User: The target is a bacterial protein annotated as a possible glyoxylase family protein (lactoylglutathione lyase).

Target sequence: MTRIDHAALYVADLETARDFLVTWFGATANEGYHNPRTGLRTHFLSFEGDAKLEIMTRPGIERAREEGLLGWAHVALDVGSPQAVDDLAARLTESGFQVINGPRTTGDGYYEAVVLEPEGNEVEIIG

Starting minibinder: SREFFERFRELARRFYKAVFKIAESGKVSKESSRLGKEAVKLVREAYRRPDRGKLDKLEEIIEKLAKVAEEIEEEARKQ

The predicted pose of the binder on its target:
């Protein structure tokens, strides 16, 4: 049976991306990996359940993705309940992050809010 | 340029470190919330389009937020 083991994201600032996921979503970060030949650095971020997020950077990863580019769109993180969605969205907004959509129930039945993470990428918060 | 992105990356890291400390304290004031919103916008814009003036403004905001974070830590020690 196929399961998602992880999804991976390039980020410009590995430590900020790690700390965002730990602070706001309760992730646990591993010690990380560094390939000295290529300069690649990574962390795995674990949550409840088995699937992980991998964040990665290497020399040259510096600018936000432009609109209209093809690729994988977003990460969705389940925070456990509609109340948790509301609470987290409010706390993020209070700290300065932009919630660009919701909280609301979507047409396909998710209760969700969409926030822009520190580098401007979308994270769906569902519950 | 490389110097721009190195400065920007350092400033963004300092900014988010301060903001996360303030958020974890549960003591986000109206002023720190306003400064946070302004800085997050500057960080996002700098990732999209380099602008040295935005880095100067970001640095100014970081100094204010660092003072707020320090004051929160000092009050916590008194309790």
């Amino acid at each position: 049976m196929t399961r998602i083991d992880h999804a991976a994201l390039y980020v410009a600032d590995l430590e900020t991306a790690r700390d965002f996921l730990v602070t706001w979503f309760g992730a646990t970060a591993n010690e990380g990996y560094h390939n000295p030949r290529t300069g690649l650095r990574t962390h795995f971020l674990s949550f409840e359940g088995d699937a992980k997020l991998e964040i990665m950077t290497r020399p040259g990863i510096e600018r936000a993705r432009e609109e209209g580019l093809l690729g994988w769109a977003h990460v969705a993180l389940d925070v456990g309940s509609p109340q948790a969605v509301d609470d987290l969205a409010a706390r993020l907004t209070e700290s300065g992050f932009q919630v660009i959509n919701g909280p609301r129930t979507t047409g396909d039945g998710y209760y969700e809010a969409v926030v822009l993470e520190p580098e401007g990428n979308e994270v769906e918060i569902i519950g | 340029s490389r110097e721009f992105f190195e400065r920007f990356r350092e400033l963004a890291r300092r900014f988010y470190k301060a903001v996360f400390k303030i958020a974890e304290s549960g003591k986000v004031s109206k002023e720190s919330s306003r400064l946070g919103k302004e800085a997050v916008k500057l960080v996002r814009e700098a990732y999209r389009r380099p602008d040295r003036g935005k880095l100067d403004k970001l640095e100014e905001i970081i100094e204010k937020l660092a003072k707020v974070a320090e004051e929160i830590e000092e009050e916590a020690r008194k309790q």

Model: Every verdict on binding here comes from scoring predicted interfaces, so structures and outcomes alike are computed, not measured.

User: The first trial is Ser33His, in the binder's second helix. What happens?

Model: Binder Ser33 hydrogen-bonds to the backbone of target Glu94. With histidine, the design ranks far worse and has no reliable predicted placement on the target. A small hydroxyl can reach a backbone at close quarters, where a ring probably lacks room.

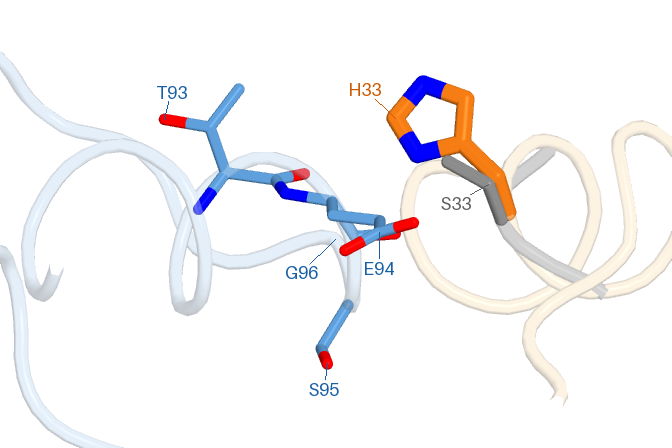
Ser33His beside target Thr93, Glu94, Ser95 and Gly96, with the old side chain gray, the new one orange and target residues blue. Each close-up shows one of several predicted models, with close polar atoms joined by dashes; the text goes by what most predictions agree on, which may be fewer bonds.

User: What about Ser33Lys?

Model: This replaces the same serine and its bond to target Glu94. Computed binding goes down, and the bound arrangement is again uncertain. Lysine can donate hydrogen bonds, but it is probably too long to reproduce this one.

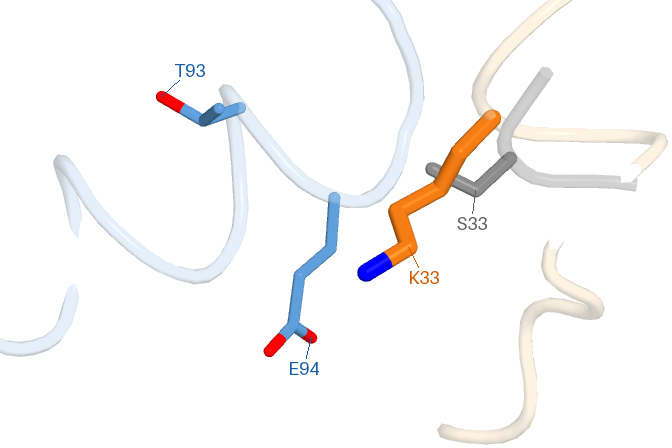
Ser33Lys with target Thr93 and Glu94.

User: How does Phe20His, in the binder's first helix, fare?

Model: The binder's Phe20 rests against Asp19, Phe20 and Phe97 of the target. By the model, the variant is far less likely to bind. No dependable complex emerges, but a polar ring plausibly makes a poor partner for the two target phenylalanines.

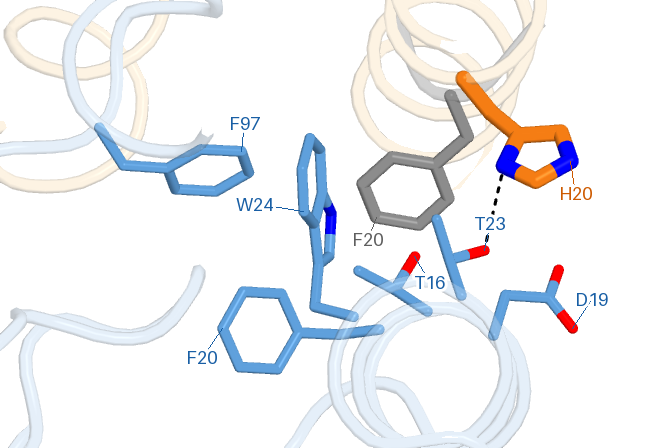
Phe20His among target Asp19, Phe20, Trp24 and Phe97.

User: And Phe20Leu?

Model: The swap removes the same ring from target Asp19, Phe20 and Phe97. It comes out far behind in the prediction, with no settled binding position. Leucine is hydrophobic too, which suggests that shape matters here as well as greasiness.

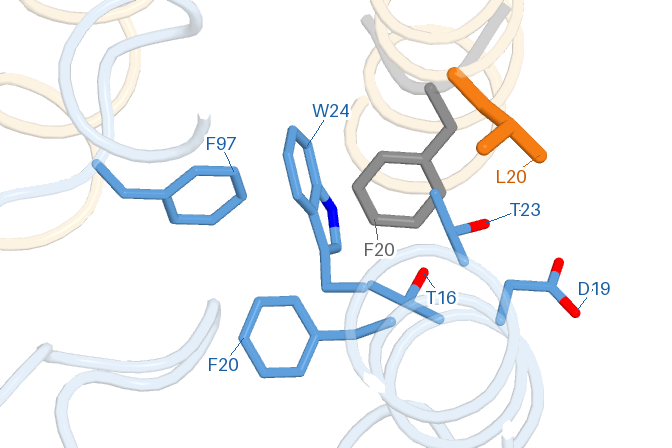
Phe20Leu laid onto the earlier design's pose, near target Asp19, Phe20 and Phe97.

User: What does Phe20Tyr do?

Model: It adds a hydroxyl to the ring that meets target Asp19, Phe20 and Phe97. The design ranks worse. Tyrosine keeps the first two partners and reaches target Thr23 and Trp24, but leaves Phe97, while binder Glu24 loses its hydrogen bond to target Thr23. Making room for the hydroxyl may shift the ring and disturb its neighbours.

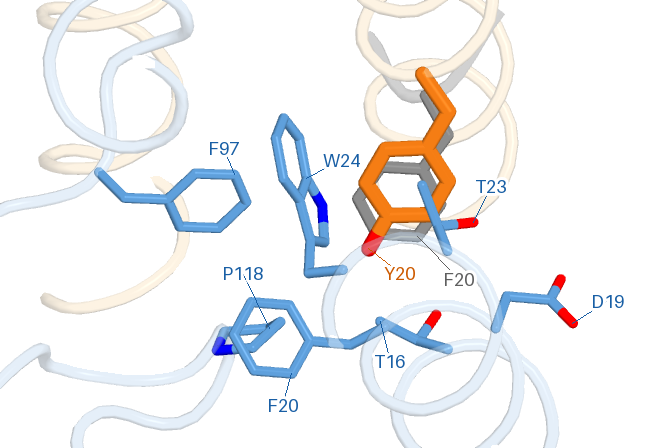
Phe20Tyr with target Asp19, Phe20, Thr23, Trp24 and Phe97.

User: What comes of Asp51Ser, in a binder loop?

Model: Asp51 has no lasting contact with the target. The swap is superior by the score, so Ser51 is carried forward in the running best. Serine makes no steady contact either, although binder Val40 now leans on target Phe97. Removing a negative charge might help against this rather acidic site, but the contacts offer no direct explanation.

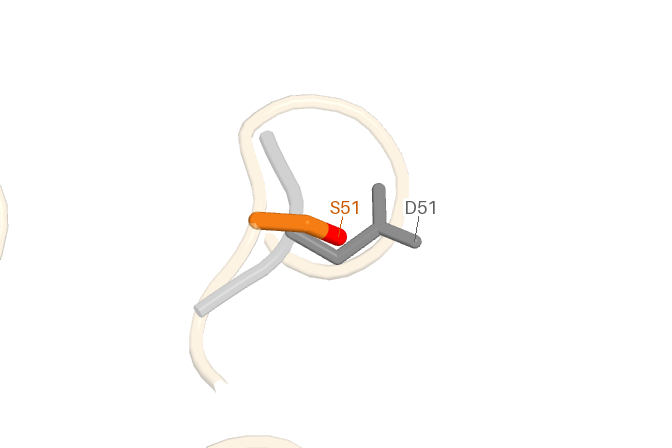
Asp51Ser, with no target residue close enough to be drawn.

User: On that background, how does Tyr16Leu do?

Model: Tyr16, in the binder's first helix, lies against target Thr16, Phe97 and Pro118 and hydrogen-bonds to the Pro118 backbone. Computed binding drops sharply, and the binder cannot be placed with confidence. Leucine has neither the broad ring nor the hydroxyl, so it probably gives up both packing and a polar anchor.

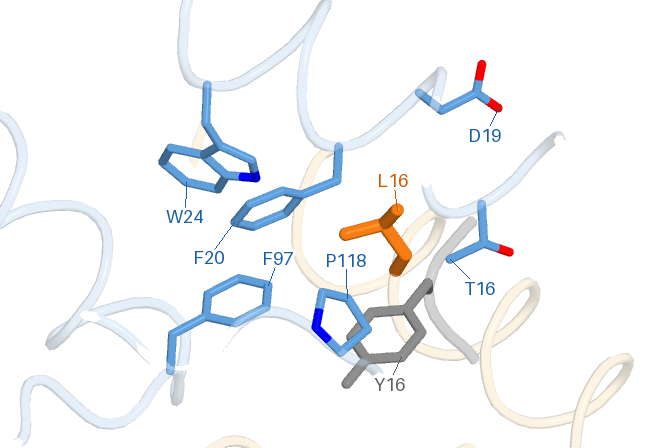
Tyr16Leu near target Thr16, Phe97 and Pro118.

User: What if Phe5His and Phe20Tyr come together?

Model: Binder Phe5, in the first helix, touches target Glu62. In the running best, binder Phe20 meets target Asp19, Phe20, Trp24 and Phe97. The pair ranks far worse. His5 still touches Glu62, and Tyr20 adds target Thr23. Binder Tyr47 gains a hydrogen bond to target Glu119, but binder Glu24 loses its bond to Thr23. That loss also accompanies Phe20Tyr alone and may contribute, though this trial cannot divide the blame.

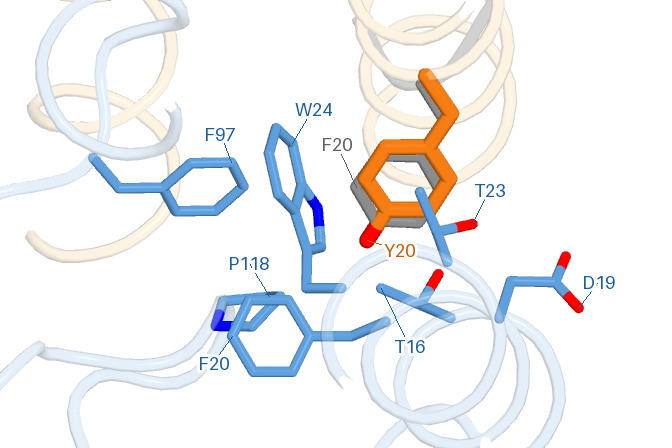
Phe20Tyr, one of the paired swaps, with target Asp19, Phe20, Thr23, Trp24 and Phe97.

User: And Phe5Trp by itself?

Model: This enlarges the ring that sits against target Glu62. The variant is far inferior by the score, and its position on the target is unresolved. The bulkier indole may not fit beside that target loop.

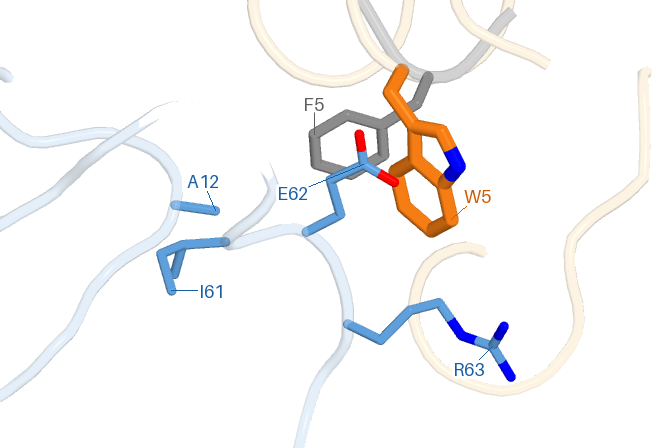
Phe5Trp laid onto the earlier design's pose, near target Ala12, Ile61, Glu62 and Arg63.

User: How about Phe5Arg with Arg13His?

Model: Binder Phe5 contacts target Glu62, while Arg13, further along the first helix, forms salt bridges with target Asp13 and Glu15. This combination comes out behind in the prediction. Arg5 makes a salt bridge to Glu62. His13 touches both of the old partners and hydrogen-bonds to Asp13, but neither salt bridge survives, and binder Pro50 loses contact with target Arg63. Trading two charge pairs for one may be the cost, although neither swap is tested alone.

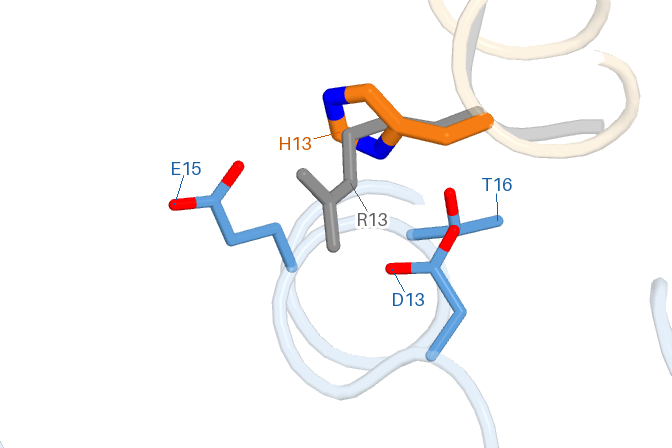
Arg13His with target Asp13, Glu15 and Thr16.

User: What happens with Gly36Thr?

Model: Gly36, in the binder's second helix, only grazes target Ser95 and Gly96. Computed binding is essentially unchanged, and the running best keeps glycine. Threonine settles against both residues, and binder Val19 reaches target Phe97. However, binder Phe20 leaves target Trp24, and binder Val40 leaves target Gly96 and Phe97. The gains and losses seem to cancel.

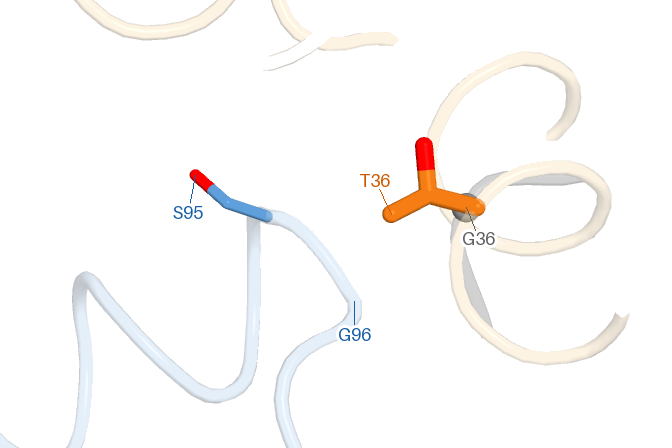
Gly36Thr beside target Ser95 and Gly96.

User: And Lys37Arg, one position along?

Model: Binder Lys37 lies across target Thr93 and Gly96. With arginine, the design is far less likely to bind, by the model. Arg37 keeps the Gly96 contact but loses Thr93. Since the charge is the same, the likely issue is shape, with arginine's broad, flat tip fitting less well than lysine's slim chain.

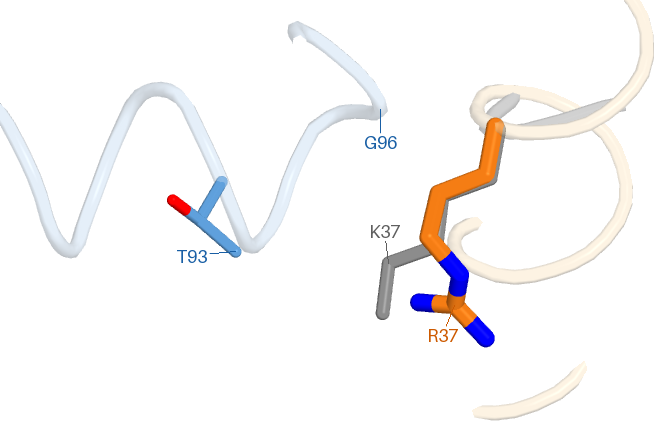
Lys37Arg with target Thr93 and Gly96.

User: What does Arg44Leu do?

Model: Arg44, in the binder's second helix, hydrogen-bonds to target Gln98 and touches Leu116 and Gly120. The variant ranks far better, and Leu44 joins Ser51 in the running best. Leucine gives up the Gln98 bond but nestles against target Leu116, Glu119 and Gly120, while binder Tyr47 gains a hydrogen bond to Glu119. A compact hydrophobic side chain probably suits the surface around Leu116 better than a long charged one, which is costly to shield from water.

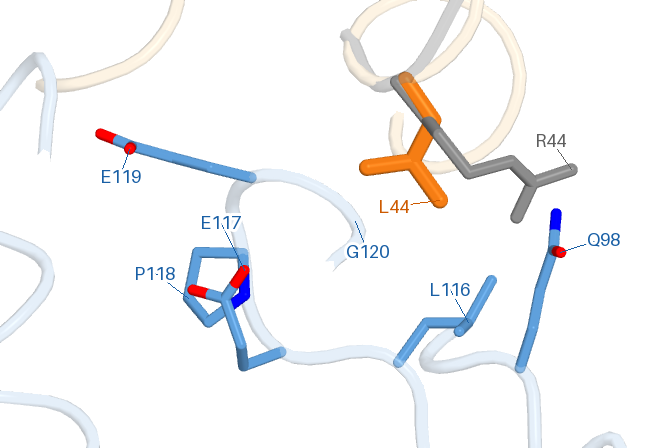
Arg44Leu near target Gln98, Leu116, Glu119 and Gly120.

User: How does the neighbouring swap Val43Leu fare?

Model: Binder Val43 just brushes target Pro118. Computed binding falls steeply. Leu43 finds no stable partner, binder Tyr16 loses its hydrogen bond to the Pro118 backbone, and binder Leu44 slips off target Gly120. The longer side chain may be nudging nearby interface residues out of position.

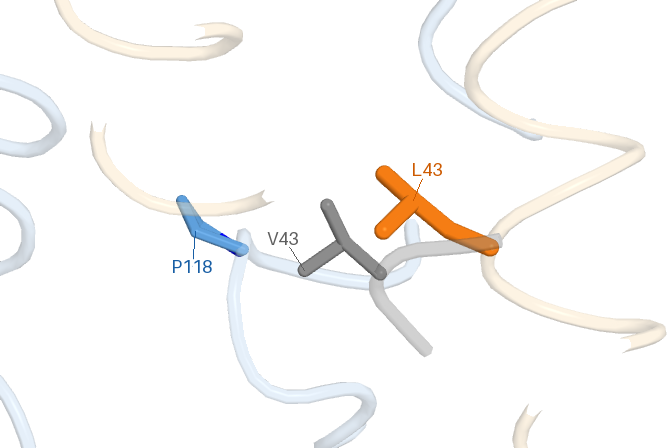
Val43Leu beside target Pro118.

User: Back in the first helix, what about Phe5Lys?

Model: Binder Phe5 still rests on target Glu62. The two designs come out about level in the prediction, so phenylalanine stays. Lys5 keeps that contact, and both it and binder Arg9 form salt bridges with Glu62. Meanwhile, binder Arg9 and Arg13 stop packing against target Asp13, and Arg13 loses its bridge to target Glu15. The interactions appear to be redistributed with little net benefit.

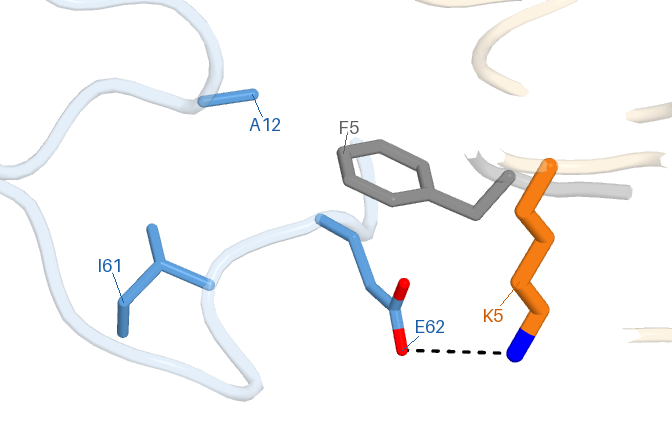
Phe5Lys with target Ala12, Ile61 and Glu62.

User: What is the result of Lys37Leu?

Model: This replaces the binder lysine that spans target Thr93 and Gly96. The design is far inferior by the score, and no trustworthy bound arrangement is predicted. Taken with the arginine result, this suggests that the site prefers lysine's slender, unbranched shape, and that neither charge nor hydrophobicity is enough.

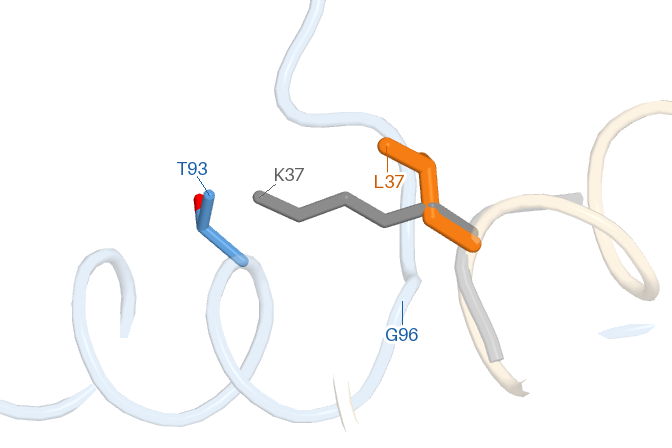
Lys37Leu laid onto the earlier design's pose, beside target Thr93 and Gly96.

User: And Phe20Leu together with Leu44Phe?

Model: Binder Phe20 meets target Asp19, Phe20 and Phe97, and binder Leu44 meets target Leu116, Glu119 and Gly120. The pair comes out far behind in the prediction, without a clear docking position. Phe20Leu alone does similar damage in the starting design and could account for this, so the effect of Phe44 remains unknown.

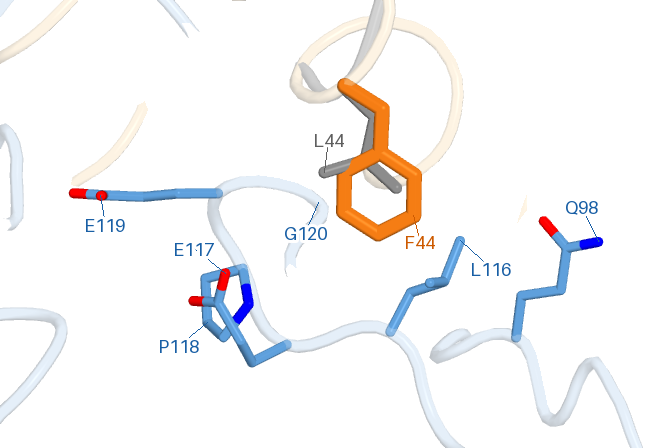
Leu44Phe near target Gln98, Leu116, Glu119 and Gly120.

User: What about Phe20Ile together with Ala39Gly?

Model: Binder Phe20 again starts against target Asp19, Phe20 and Phe97, while Ala39, in the second helix, has no regular target partner. Computed binding goes up, and both swaps enter the running best. Ile20 contacts target Asp19 and Thr23, and Gly39 has no steady contact. Binder Val19 now reaches target Ser95 and Phe97, while binder Leu44 loses target Gly120. The smaller residues may let the helices settle differently, with Val19 taking over at Phe97, but neither swap can be credited separately.

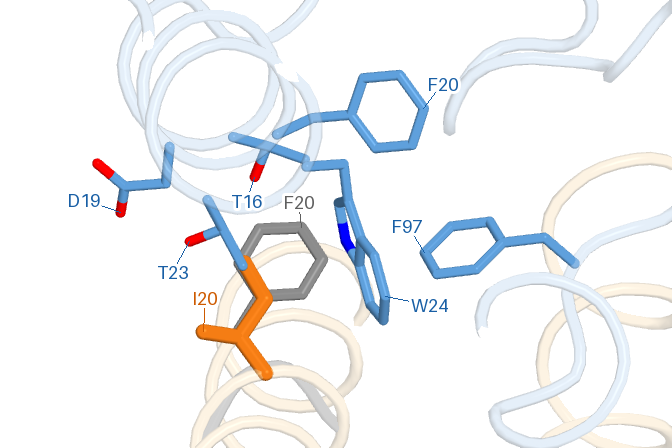
Phe20Ile among target Asp19, Phe20, Thr23 and Phe97.

User: Which design is best overall?

Model: The one carrying Phe20Ile, Ala39Gly, Arg44Leu and Asp51Ser. It ranks far better than the start, and its interface is predicted with confidence.

Final sequence: SREFFERFRELARRFYKAVIKIAESGKVSKESSRLGKEGVKLVLEAYRRPSRGKLDKLEEIIEKLAKVAEEIEEEARKQ

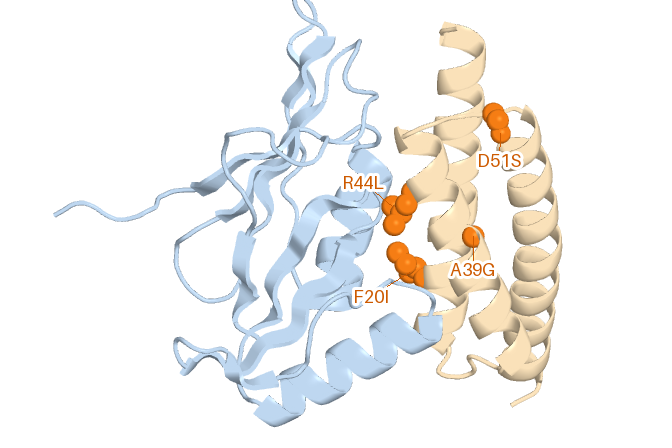
The whole final complex, with the target pale blue, the binder pale orange and the side chains that differ from the start as orange spheres.

User: What does this target want from a binder?

Model: The predictions favor closely fitted packing around target Phe97, Leu116 and Pro118, supported by polar anchors. On the binder's first helix, that means Tyr16, whose ring packs while it bonds to the target's Pro118 backbone, and positive residues facing target Asp13 and Glu15, as Arg13 and Lys17 do in the final design. Binder position 20 is selective: phenylalanine ranks above histidine, leucine and tyrosine, while isoleucine is favored in company with Gly39. Position 5 accepts phenylalanine or lysine beside target Glu62.

On the second helix, the predictions favor a small Ser33 at the backbone of target Glu94, a slender Lys37 across target Thr93 and Gly96, and a hydrophobic Leu44 against target Leu116, the largest gain from any single swap. Binder Val40 on target Gly96 and Phe97, and binder Tyr47 bonded to target Ala64 and Glu119, complete that face, though neither is varied. In the binder's loop, serine is preferred to aspartate at 51.

The changes to avoid, by these predictions, are tryptophan at binder position 5, leucine at 16 or 43, histidine or lysine at 33, and arginine or leucine at 37. An added contact also deserves a look at its neighbours, because on this surface it often comes at the expense of another.